Client: My target is a DUF2007 domain-containing protein from Brevibacillus: MLENKSVYYVTSWDDAAVYTRALEAMNIPHAVESPGSPLDLSEGQLAIVLPHLPARTHSKVRELFQGEGERYPD

My starting nanobody, numbered sequentially rather than by an antibody scheme, is: QVQLVESGGGLVQPGRSLRLSCAASGYTISNKLIAWYRQAPGKQRELVASITSGGSTFYADSVKGRFTISRDNGKNTVYLQMNSLKPEDTAVYYCNVVAKGYWGQGTQVTVSS

Predicted complex (target, then binder):
Amino acid sequence: MLENKSVYYVTSWDDAAVYTRALEAMNIPHAVESPGSPLDLSEGQLAIVLPHLPARTHSKVRELFQGEGERYPD
Amino acid sequence: QVQLVESGGGLVQPGRSLRLSCAASGYTISNKLIAWYRQAPGKQRELVASITSGGSTFYADSVKGRFTISRDNGKNTVYLQMNSLKPEDTAVYYCNVVAKGYWGQGTQVTVSS
């Protein structure tokens, strides 16, 4: 179970596989969440969820996804 | 118009090498997450290798140690060097810009005696 969930990125099933392999190669902790609570995702979507990360590691995540992501709901 | 063109495929004997290229036009791929997939007849498309903008790479277990993904920023091109080819590597190989839905037409690799 991923603790301290901070941000998430919505992606397709196919893209999620490539993103997760990239995060694994970069040794960045993450989790994958399917549609349901607490994230209101559409069918065919997944969320790549990241914990609070040091600034340097967070910058790598923003570069990988080419964006800021969404704040994970409390 | 964005176009990805794979090339370098062919018919080769087992144990030989091929180098595939994925050249992009109309879009810069040097800073993108790029993936190579392959699809053999009757099988689902599978992820073979990927490379991040920072140069981190992933390889499927079936190709690790034999295949190398790389990019040439000056040529807007990503390569897949395939060494020690086996018959089970026979497939159409595709490159893909992740999250953009840009795919090439594929290049056929056939490894056979």

How does it sit?

Consultant: Mainly against a target helix. Binder L33 in CDR1, framework L47 and V98 in CDR3 gather around target V18, while F58 in CDR2 leans on target R21. Binder K32, S53 and the A99 backbone hydrogen-bond to target Q66, E63 and D15, respectively. All structures and outcomes here are computed, so experiments might disagree.

Client: What about F58→V/V98→S?

Consultant: F58 meets target R21, and V98 rests against target D15, V18 and Y19. This variant is expected to be a much weaker binder, with no reliable placement. Both side chains shrink, probably sacrificing nonpolar contact.

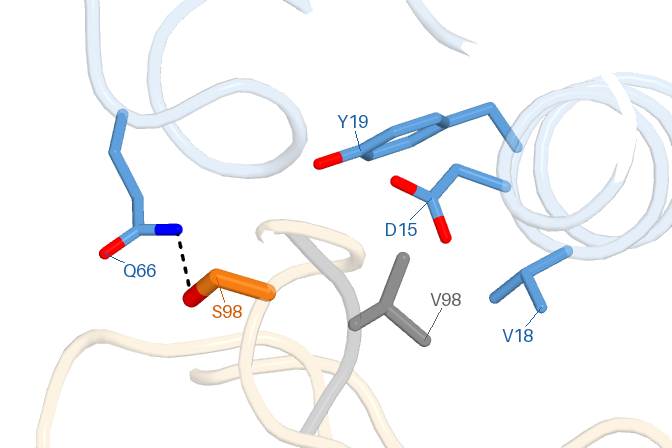
V98→S near target D15, V18 and Y19, with old side chains gray, new ones orange and target residues blue. Dashes in these pictures mark polar contacts in a single prediction; some don't hold up in repeat predictions, and the text doesn't count them.

Client: And S50→R/V98→I?

Consultant: S50, in CDR2, grazes target V18, which V98 also contacts. Expect a far weaker binder. No dependable complex emerges; arginine may crowd V18, though isoleucine could also be too large.

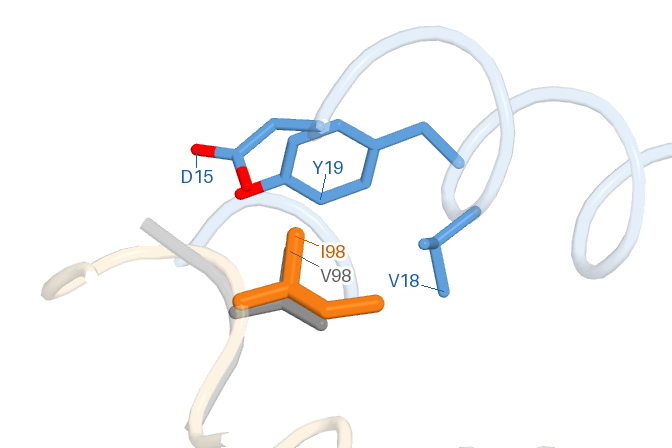
V98→I, overlaid on the earlier pose, near target D15, V18 and Y19.

Client: N31→F/L33→R?

Consultant: N31, in CDR1, brushes target Q66; L33 covers target V18, Y19 and L64. Predicted binding is much weaker and the placement uncertain. Burying a charge in that hydrophobic patch is a plausible cause.

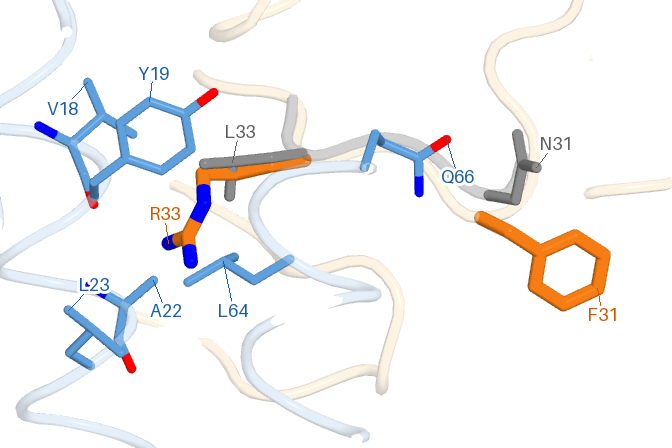
N31→F/L33→R, overlaid on the earlier pose, near target V18, Y19, L64 and Q66.

Client: K32→W/S50→A?

Consultant: K32 hydrogen-bonds to target Q66, and S50 skims target V18. The pair is expected to give a stronger binder and becomes the working design. W32 lies against Q66, while A50 stays lightly in touch with V18. Binder T52 gains target L64, and F58 gains target V18 and A22. Added nonpolar contact may help, but neither change can be credited alone.

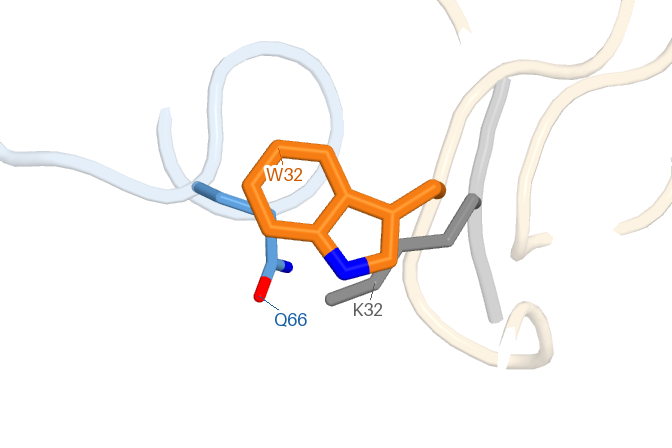
K32→W beside target Q66.

Client: Next, A50→K/S56→M?

Consultant: A50 just reaches target V18; S56, in CDR2, just reaches target M26. A much weaker binder is expected, without a settled position. Like arginine earlier, lysine may be too long and charged beside V18.

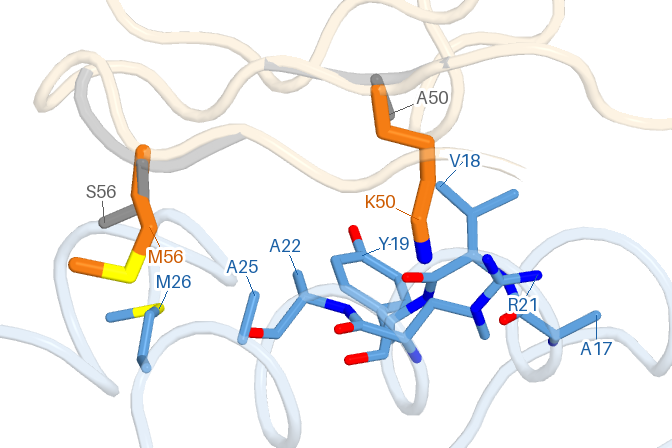
A50→K/S56→M, overlaid on the earlier pose, near target V18, A22 and M26.

Client: L33→R/A35→D?

Consultant: L33 now contacts target V18, Y19, A22 and L64, and A35 in CDR1 grazes V18. This should be a far weaker binder. Its placement is unresolved, perhaps because both charges would shed water to face a greasy surface.

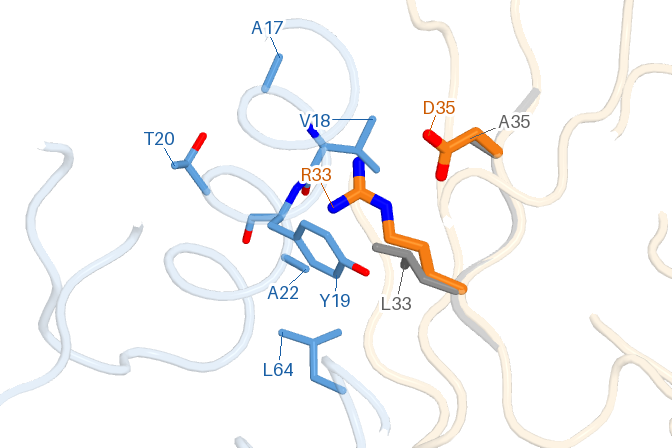
L33→R/A35→D, overlaid on the earlier pose, near target V18, Y19 and L64.

Client: How does S53→T/F58→Q fare?

Consultant: S53 touches and hydrogen-bonds to target E63; F58 spans target V18, R21, A22 and A25. It is expected to bind much more weakly, with no trustworthy arrangement. Threonine keeps a hydroxyl, so losing the ring seems the likelier cause.

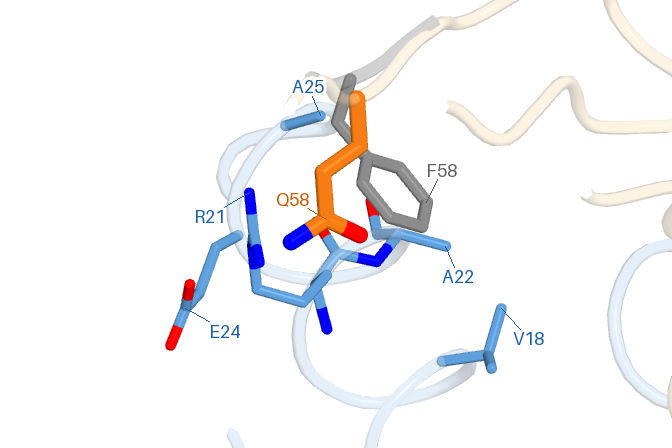
F58→Q, overlaid on the earlier pose, near target R21, A22 and A25.

Client: S56→Y/A99→I?

Consultant: S56 brushes target M26, and the A99 backbone hydrogen-bonds to target D15. The prediction is a much weaker binder. Y56 settles against target A25 and M26, but I99 only grazes D15 and the hydrogen bond disappears. That loss may outweigh the added contact.

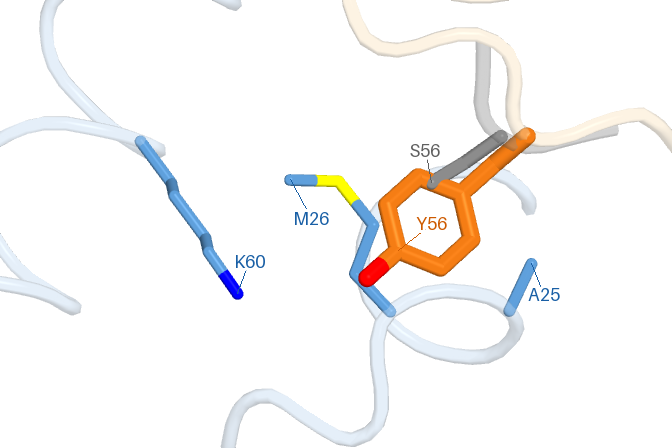
S56→Y near target A25 and M26.

Client: L33→D/Y59→H?

Consultant: L33 occupies the hydrophobic patch around target V18, and Y59 in CDR2 makes a backbone hydrogen bond to target R21. Expected binding falls sharply, and no clear pose forms. Histidine could retain a backbone bond, so I suspect the charge at 33.

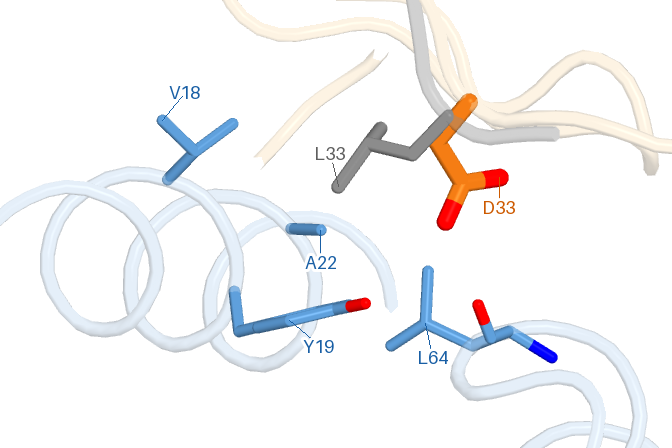
L33→D, overlaid on the earlier pose, near target V18, Y19, A22 and L64.

Client: L33→I alone?

Consultant: The leucine contacts target V18, Y19, A22 and L64. With isoleucine, a stronger binder is expected, and this becomes the working design. I33 only skims V18, Y19 and L64. Binder Y37 now meets target D14 and hydrogen-bonds to its backbone, and L47 reaches target A17. However, the T52 contact with L64, the S53 bond to E63 and the F58 contact with V18 disappear. The nanobody may settle differently, but these trades don't clearly explain the gain.

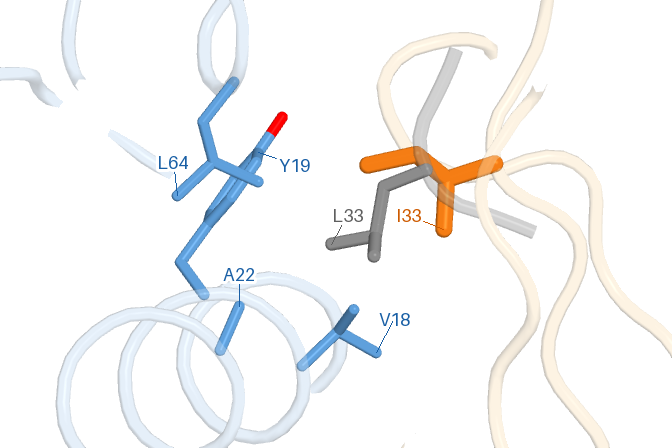
L33→I near target V18, Y19, A22 and L64.

Client: V98→M?

Consultant: V98 still nestles against target D15, V18 and Y19. This change alone is expected to make a far weaker binder, with an uncertain pose. Methionine is also nonpolar, so shape probably matters.

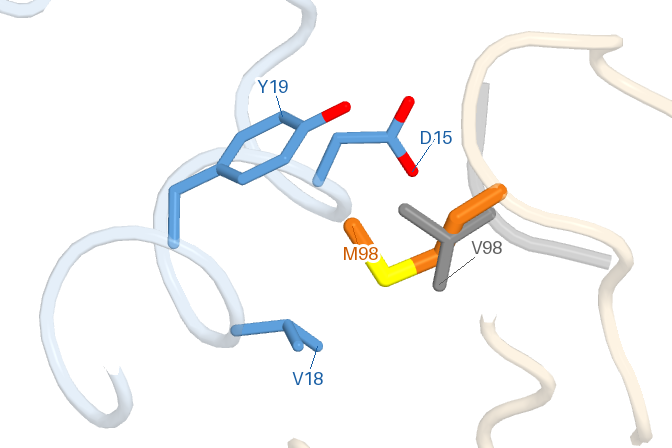
V98→M near target D15, V18 and Y19.

Client: V98→N?

Consultant: That replaces the same valine, beside target V18 and Y19. The result is a much weaker predicted binder that finds no convincing position. Asparagine is close in size, suggesting that polarity or lost branching hurts.

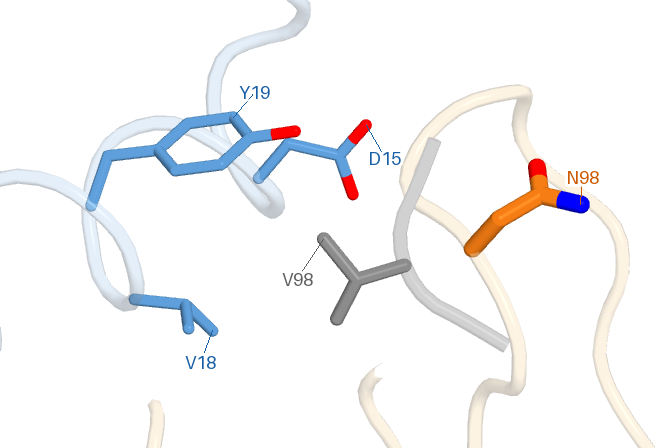
V98→N, overlaid on the earlier pose, near target D15, V18 and Y19.

Client: W32→F/A99→Y?

Consultant: W32 by now only brushes target Q66, while A99 keeps its backbone bond to target D15. Expect a much weaker binder, lacking a reliable pose. Bulk at 99 may displace the backbone, though the smaller ring at 32 could contribute.

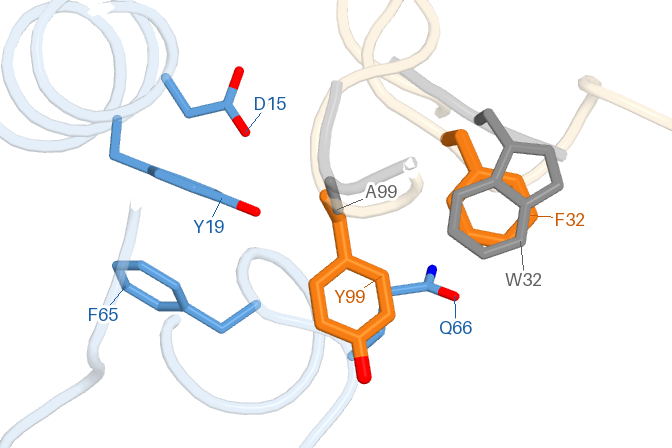
W32→F/A99→Y near target D15, Y19, F65 and Q66.

Client: V98→Y/A99→K?

Consultant: Both old residues meet target D15, and V98 also meets V18 and Y19. This is expected to be a far weaker binder, with no dependable placement. Lysine could in principle pair with D15, but the enlarged side chains probably don't fit.

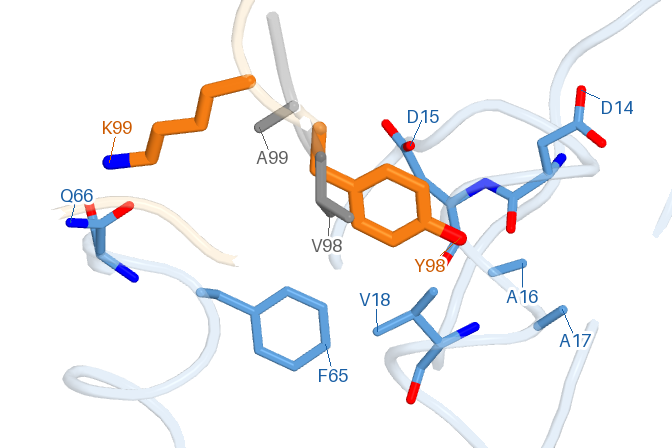
V98→Y/A99→K, overlaid on the earlier pose, near target D14, D15 and V18.

Client: F58→Y/V98→Y?

Consultant: F58 lies along target R21, A22 and A25; V98 sits by target D15, V18 and Y19. Binding is predicted to be much weaker, and the pose is doubtful. Position 58 gains only a hydroxyl, so crowding at 98 seems likelier.

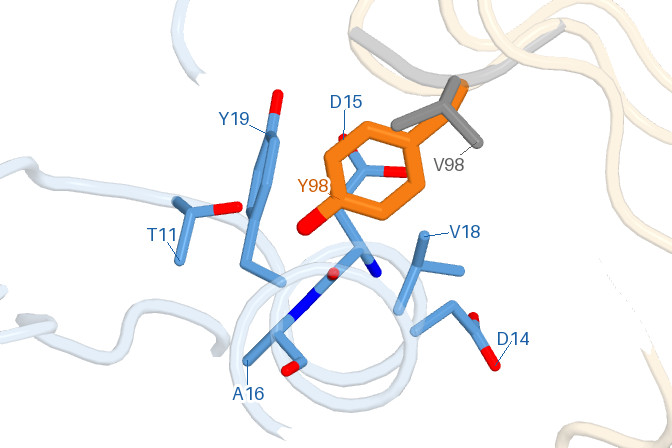
V98→Y, overlaid on the earlier pose, near target D15, V18 and Y19.

Client: I33→Y/F58→T?

Consultant: I33 lightly touches target V18, Y19 and L64, and F58 covers target R21, A22 and A25. A far weaker binder is expected, with no clear arrangement. Tyrosine may overfill one site while threonine underfills the other.

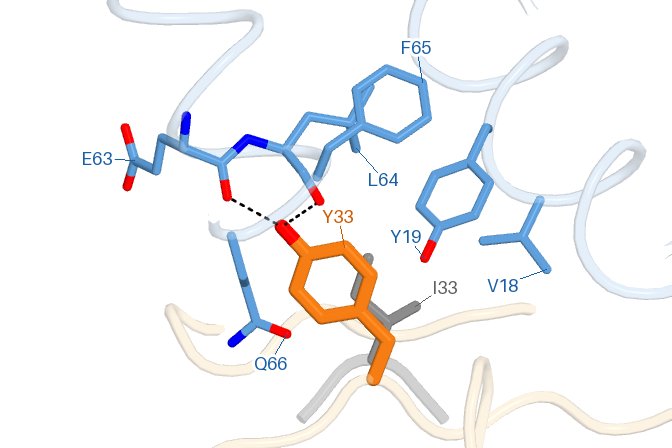
I33→Y near target V18, Y19 and L64.

Client: F58→Y/V98→L?

Consultant: F58 rests along target R21, A22 and A25, and V98 against target D15, V18 and Y19. This should be a much weaker binder; its placement is unreliable. Even leucine may overfill the valine's space, although it isn't tested alone.

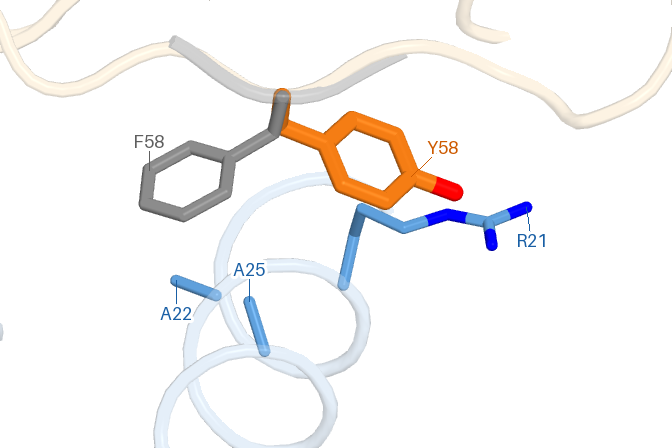
F58→Y, overlaid on the earlier pose, near target R21, A22 and A25.

Client: F58→Y/Y59→F?

Consultant: F58 contacts target R21, A22 and A25, and the Y59 backbone hydrogen-bonds to R21. This variant is expected to be a stronger binder and is carried forward. Y58 and F59 keep those same contacts, which leaves the gain unexplained. Still, tyrosine is evidently tolerated at 58, pointing to position 98 in the earlier F58→Y variants.

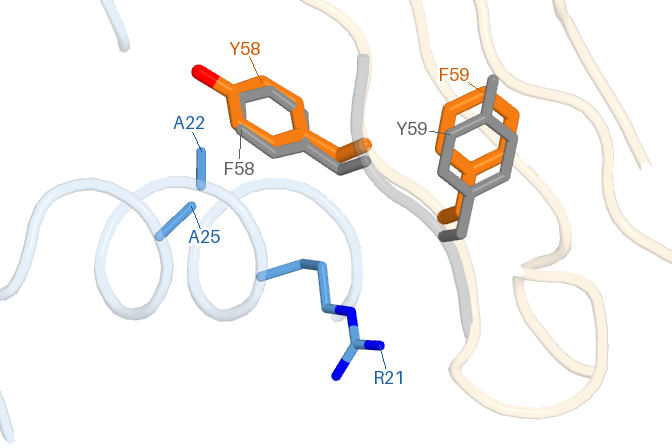
F58→Y/Y59→F near target R21, A22 and A25.

Client: Which design is best overall?

Consultant: That one, carrying K32→W/L33→I/S50→A/F58→Y/Y59→F. It has a confidently modelled interface and is expected to be a much stronger binder than the start: QVQLVESGGGLVQPGRSLRLSCAASGYTISNWIIAWYRQAPGKQRELVAAITSGGSTYFADSVKGRFTISRDNGKNTVYLQMNSLKPEDTAVYYCNVVAKGYWGQGTQVTVSS

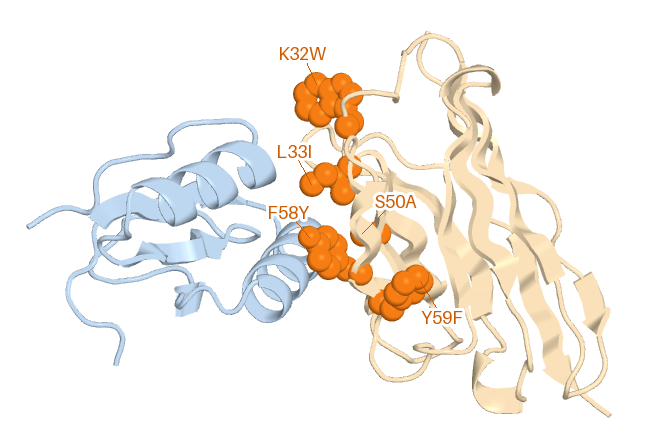
The whole final complex, target pale blue and binder pale orange, with side chains differing from the start as orange spheres.

Client: So what does this target want?

Consultant: The predictions favor compact nonpolar side chains around target V18 and Y19: binder V98 above all, with I33, L47 and A50. They favor an aromatic ring at binder 58 along target R21, A22 and A25, and accommodate W32 against target Q66.

Polar contacts surround that core. The backbones of binder N31, F59 and A99 hydrogen-bond to target Q66, R21 and D15, respectively. Framework Y37 and W103 meet target D14, which forms a salt bridge with binder R45. Binder D61 pairs with target R21, though binder K64 puts a like charge nearby.

Avoid replacing V98, since every variant that does so is predicted to bind far more weakly. The predictions also discourage charges at binder 33, 35 or 50, bulk at 99 and losing the ring at 58, although those lessons come from paired changes and are less certain.